Q: The target is a DUF86 domain-containing protein from candidate-phyla bacteria, possibly a single domain of it: MTSIDIIENKRSAIEKYLKILKTYKKYSQKIIKQNVTLKGAVERYLYLVIQSAIDLAEAVISFKNLRKPTEYRETFEILFEEHLIPNSLKEKLIKMTGFRNVVAHDYTKLDFAVVYNVLKNRLVDIQQFSVAIKKQFKL

The starting binder is a nanobody: EVQLVESGGGLVQPGGSLTLSCAASGFTFSNSIMAWYRQAPGKKRELVAYIDKDDITYYMKSVKGRFTISRDNAKNSVYLQMNSLRAEDTAVYYCAAVLLANGRQYWGQGTLVTVSS

Structure prediction before any mutation:
Amino acid sequence: MTSIDIIENKRSAIEKYLKILKTYKKYSQKIIKQNVTLKGAVERYLYLVIQSAIDLAEAVISFKNLRKPTEYRETFEILFEEHLIPNSLKEKLIKMTGFRNVVAHDYTKLDFAVVYNVLKNRLVDIQQFSVAIKKQFKL
Amino acid sequence: EVQLVESGGGLVQPGGSLTLSCAASGFTFSNSIMAWYRQAPGKKRELVAYIDKDDITYYMKSVKGRFTISRDNAKNSVYLQMNSLRAEDTAVYYCAAVLLANGRQYWGQGTLVTVSS
């Protein structure tokens, strides 16, 4: 239940969504923006990969019996406090929780340039998190 | 040439069921997002459901639990099973394909679904 297998399952979900998102990185902003189906798929997969990162952080917190977070951004603060991720990665992942919240609740007000920038430039931050946890737990 | 041919529309009573089919040709079907849209009189065309190349699905809130999208890559076909139909489901239903090779979206001609007592 709170075993290393749960941590690997959550990390595996991140890798799955990153692989899917790589197929969408080749499109220009214009192509994605003008194609409602493609735009929806990209936004959904970005939401899912960020949620999977939060889920992984929560699994690590549970496995190590750390203090319980009260909100999503705190999951990454706790991992930093425990020396599991560096401050620069923590800051980047916290920004991603803000993005995830907007996508979940107010996506119609979200500037698509921000969505596109996350797709093109910010997935590496989530990959770095996956790798950091892999190394920490020798997966 | 990309072609999408819908079938299965018709008149049905509230609470009834219909299965829509869309036969596709002219592209690598397995490398596509397939979708159903609908347009009711006086309303904007809206996304009903999609299924991507990995069988991950999306449903609009009002149809979730009642409608099921599926694909058969061997038959180059996508289906929409519509159960527990309501008057508000009355619309022209369109098959759409996003070709993942180029990101372009193509449309069928539509099939009319009328839910009326």

Where do they meet?

A: On a mostly helical patch of the target. The binder's CDR2 lies against target A41 and Y45, while CDR3 reaches target Y24 and loop residues K26, Y27 and N35. Binder I33, Y37, Y50 and V98 gather around target T37. Numbering is sequential along each chain, with no antibody scheme. All structures and outcomes here are computed predictions, plausible but untested by experiment.

Q: With I56L+R104L+Q105S, does the binder hold the target any differently?

A: Yes, it is predicted to hold far better. Binder I56 packs only against target Y45, whereas leucine also reaches target R44 and L48, probably covering more nonpolar surface. L104 makes no steady contact, and S105 hydrogen-bonds to target N35 where glutamine bonded to target T37. No substitution can take sole credit. This mutant becomes the parent, the design on which further changes are made.

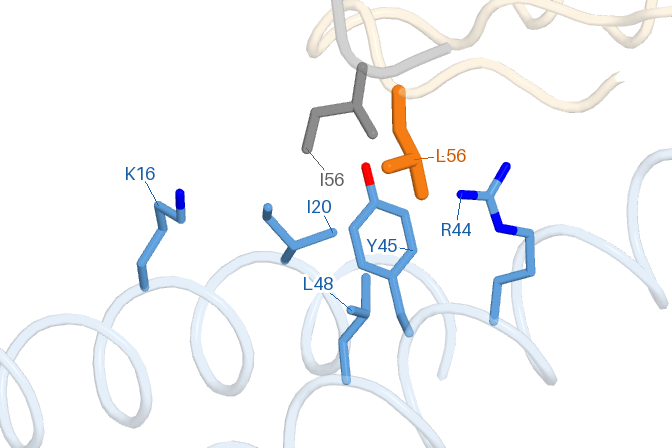
I56L beside target R44, Y45 and L48, with the old side chain gray, the new one orange and target residues blue. Throughout, dashed lines are the polar contacts of just the one model drawn; the text goes by what most predictions agree on, which may be fewer bonds.

Q: If K53L is the only difference from the parent, does binding stay the same?

A: No, predicted binding falls sharply. Binder K53 only grazes target T23, yet the mutant cannot be placed reliably on the target. So light a contact does not explain the loss.

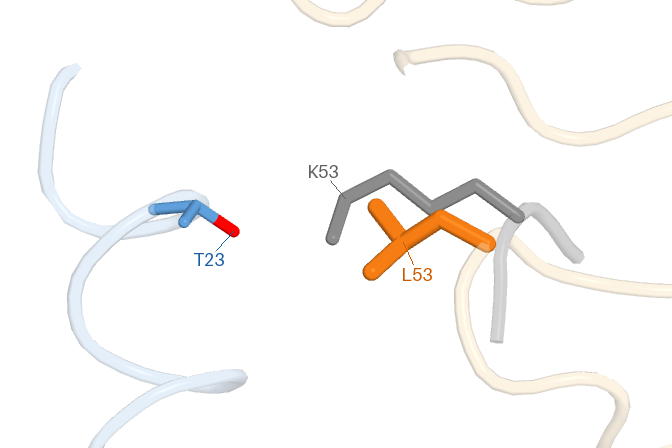
K53L beside target T23.

Q: Does A101R reduce the hold?

A: No, the modelled hold is about the same. Both side chains merely brush target K26 and Y27, so the added charge seems to find no partner. The parent keeps alanine.

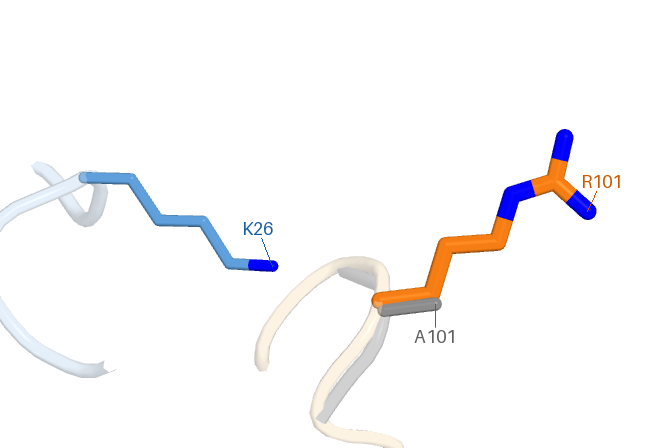
A101R beside target K26.

Q: Does L100V bind more tightly than the parent?

A: No, it is predicted to bind less tightly. The backbone hydrogen bonds to target K26 and Y27 persist, so they do not explain it. Valine, shorter and branched nearer the backbone, may fill this spot less well.

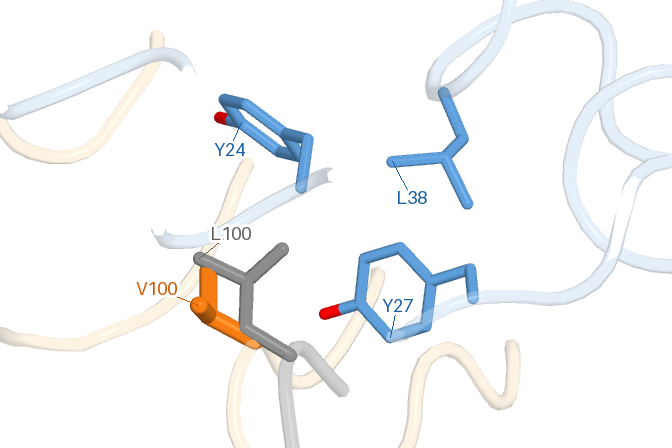
L100V among target Y24, Y27 and L38.

Q: What does Y50R+L56G+L99F do to affinity?

A: Predicted affinity drops greatly, and no dependable pose emerges. In the parent, Y50 lies against target T37, G40 and A41, L56 covers target R44, Y45 and L48, and L99 hardly meets the target. Losing the ring and the leucine at 56 plausibly strips away packing, though the effects cannot be separated.

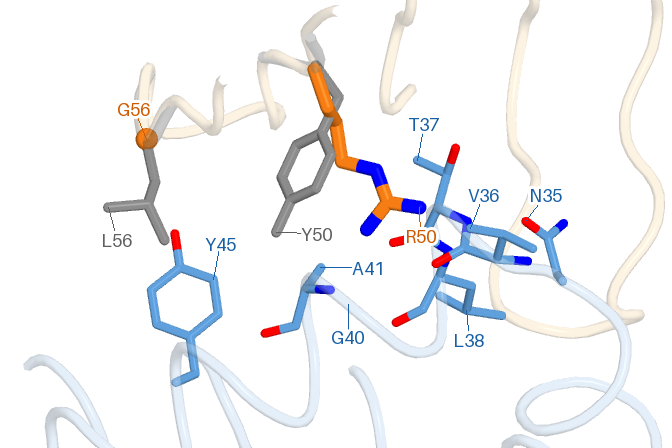
Y50R and L56G laid onto the parent's pose, with target T37, G40, A41 and Y45.

Q: Does I33M+Y50F+T57P change the hold?

A: Yes, the computed hold is much weaker. M33 adds contact with target A41, but F50, lacking the hydroxyl, loses the hydrogen bonds to the backbone of target G40 and A41. P57, which has no amide hydrogen, loses the backbone bond to target R44. Binder D52 also lets go of target Y45. New packing apparently cannot replace these bonds.

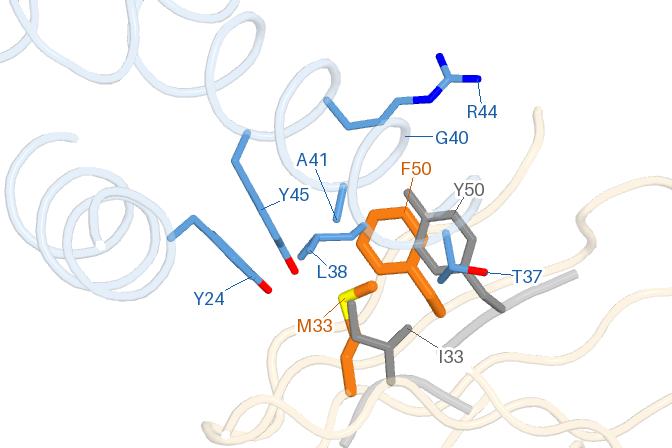
Y50F and I33M with target T37, L38, G40, A41 and R44.

Q: With only L100R+S105R changed, does binding stay the same?

A: No, it is expected to fall steeply, with no convincing pose. The parent's L100 backbone bonds to target K26 and Y27, and S105 to target N35. Two bulky cations may fit poorly here, particularly near target K26.

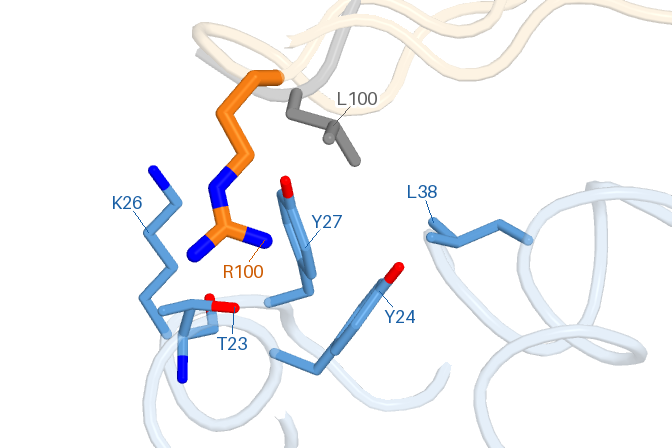
L100R laid onto the parent's pose, with target Y24, K26 and Y27.

Q: Does A35N weaken the hold?

A: Yes, the predicted hold is greatly reduced, and the pose becomes uncertain. Binder A35 sits at the edge of contact with target T37, where there may be no room for a larger, polar side chain.

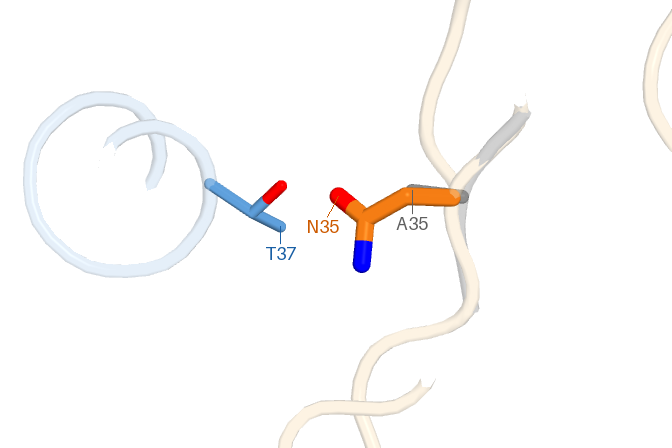
A35N laid onto the parent's pose, with target T37.

Q: Does K53R bind more tightly than the parent?

A: Yes, it is predicted to. Where lysine only grazes target T23, arginine forms a hydrogen bond, probably because it keeps the charge while offering more reach and more donors. This mutant is the new parent.

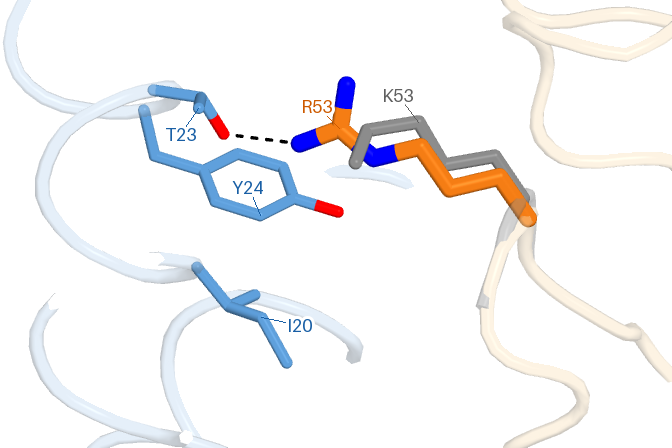
K53R with target I20, T23 and Y24.

Q: How does S105Q affect affinity?

A: It has no discernible predicted effect. A hydrogen bond to target N35 gives way to packing against it, and the parent keeps serine. Since this restores the starting residue, the first mutant's gain probably owes more to its other substitutions.

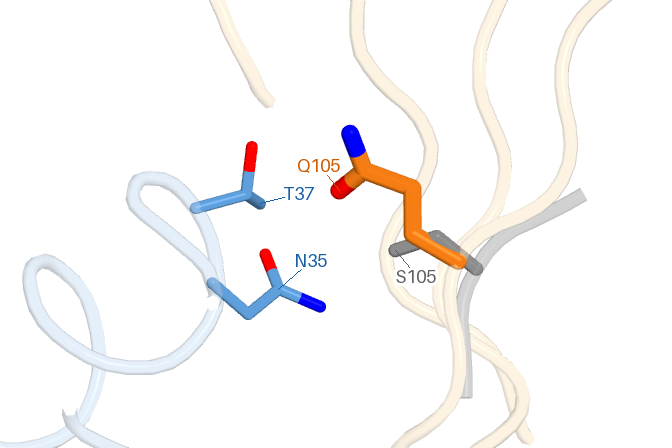
S105Q with target N35 and T37.

Q: With R53P, does the binder hold any differently?

A: Yes, it loses much of its modelled hold. The hydrogen bond to target T23 disappears, and proline makes no lasting contact. Its rigid ring may also distort CDR2.

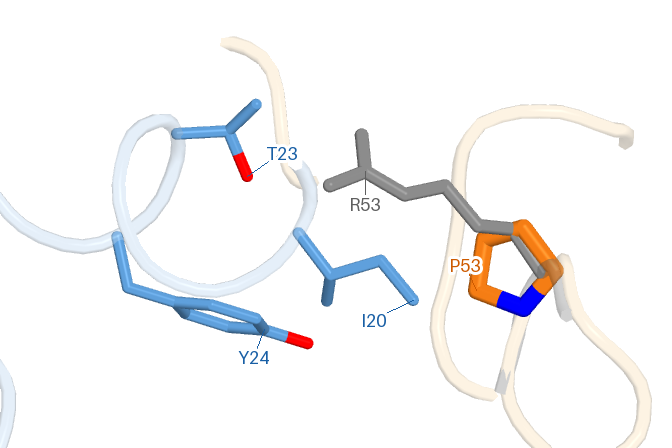
R53P with target I20, T23 and Y24.

Q: Does R53P+D54G+L99I leave binding unchanged?

A: No, predicted binding decreases greatly. Position 53 loses its bond to target T23 and position 54 its packing against target I20, while 99 still only skims target Y27. R53P is very costly alone, so this says little about the other two.

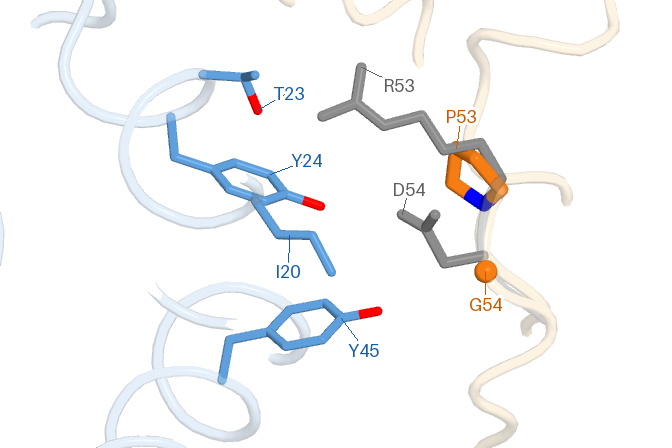
R53P and D54G with target I20, T23 and Y45.

Q: Does D52E+R53Y+N102I reduce the hold?

A: Yes, the expected hold is far weaker, with no trustworthy pose. The parent's D52 hydrogen-bonds to target Y45 and R53 to target T23, while N102 scarcely touches the target. The CDR2 changes are thus the likelier cause, though neither is isolated.

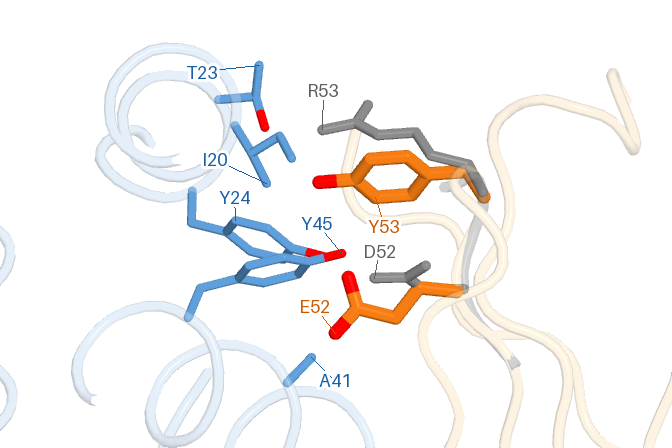
R53Y and D52E laid onto the parent's pose, with target T23, A41 and Y45.

Q: Does A101V+S105Q bind more tightly than the parent?

A: No, about as tightly in the prediction. V101 remains at the fringe of target K26 and Y27, and Q105 again trades a hydrogen bond for packing against target N35. Neither is kept.

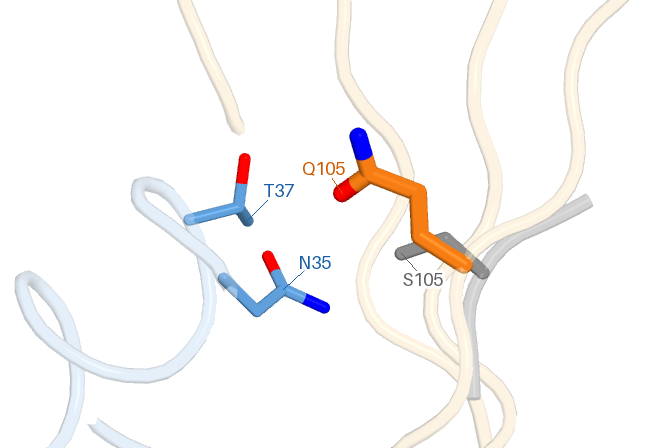
S105Q beside target N35 and T37.

Q: What is the effect of D52L+L100M on affinity?

A: Predicted affinity increases. L52 gives up aspartate's hydrogen bond to target Y45 but packs against target A41 and Y45, and binder D54 takes over the bond. Flexible M100 keeps the backbone bonds and extends its packing from target Y24 to T23 and Y27. These gains seem to outweigh binder Y50 leaving target A41 and binder D54 leaving target I20. The pair shares the credit and joins the parent.

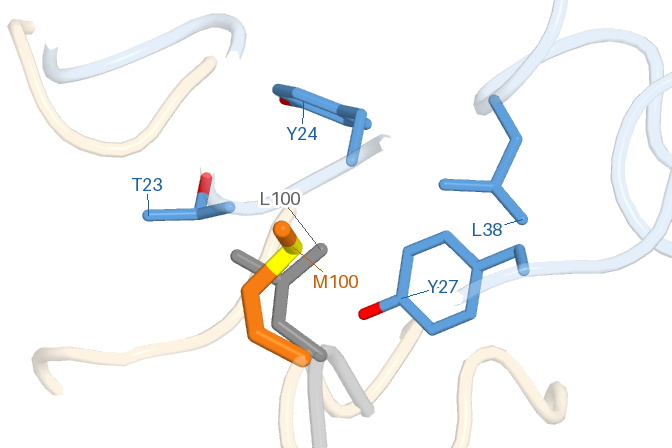
L100M among target T23, Y24 and Y27.

Q: Does R53K+L56P+M100L alter the hold?

A: Yes, the computed hold is far weaker. K53 loses the bond to target T23, P56 loses the packing against target R44 and Y45, and L100 packs only against target Y24. All three may contribute.

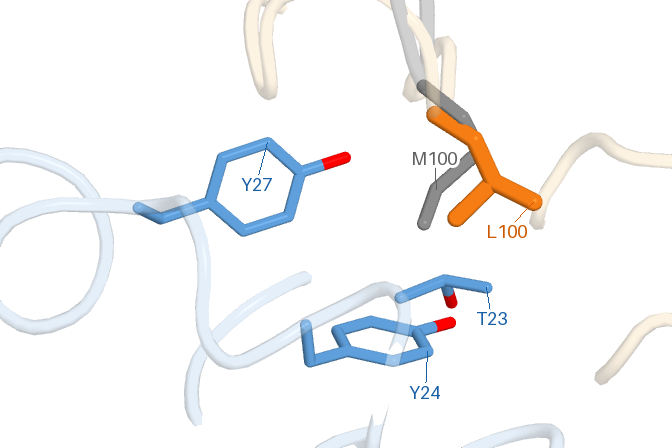
M100L among target T23, Y24 and Y27.

Q: If T57D+M100F is the only difference, does binding stay the same?

A: No, it is predicted to decrease. D57 keeps the backbone bond to target R44. F100 keeps its backbone bonds too, but packs against target T23 and K26 and leaves the two tyrosines. Binder Y37 and V98 also lose target T37. The rigid ring may shift the binder, although T57D could contribute.

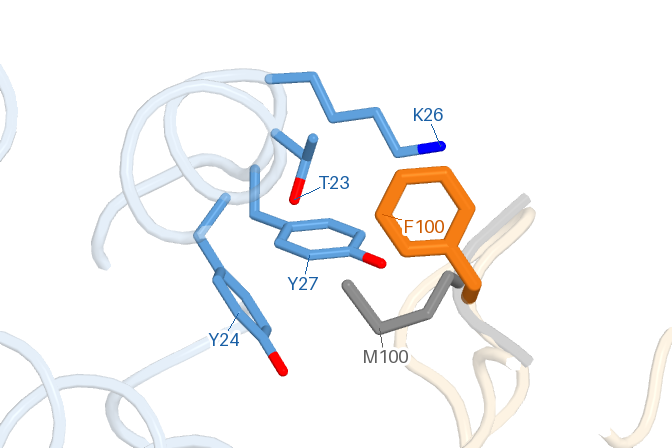
M100F among target T23, Y24, K26 and Y27.

Q: Which design comes out best?

A: The one carrying D52L+K53R+I56L+L100M+R104L+Q105S, which has a confident pose and is predicted to bind far better than the start: EVQLVESGGGLVQPGGSLTLSCAASGFTFSNSIMAWYRQAPGKKRELVAYILRDDLTYYMKSVKGRFTISRDNAKNSVYLQMNSLRAEDTAVYYCAAVLMANGLSYWGQGTLVTVSS

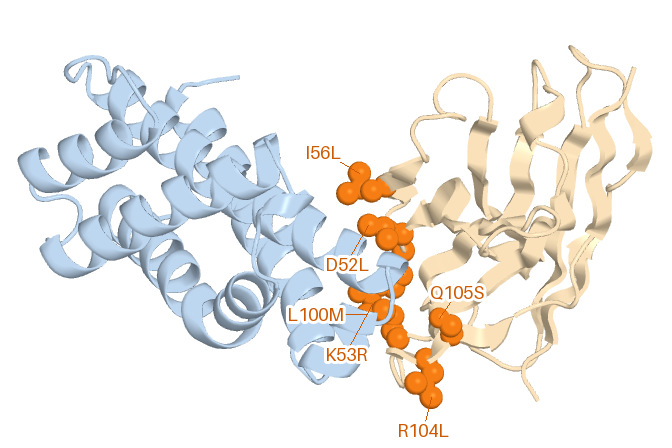
The final complex, with the target pale blue, the binder pale orange and side chains that differ from the start as orange spheres.

Q: What does this target want from a binder?

A: In CDR2, the predictions favor leucines at 52 and 56 against target A41, R44 and Y45. Around them lie hydrogen bonds from binder R53 to target T23, D54 to target Y45, and the backbone of 57 to target R44. Of the substitutions kept, only K53R shows a gain in isolation.

In CDR3, they favor a long, flexible, nonpolar side chain at 100, such as methionine, against target T23, Y24 and Y27. They also favor keeping binder I33, Y37, Y50 and V98 around target T37, with a small residue at binder 35. Positions 101 and 105 tolerate some variation.

They disfavor leucine or proline at 53, asparagine at 35 and valine at 100. Judging only from combined changes, they also argue against proline or glycine elsewhere in CDR2, replacing Y50, and arginine or phenylalanine at 100.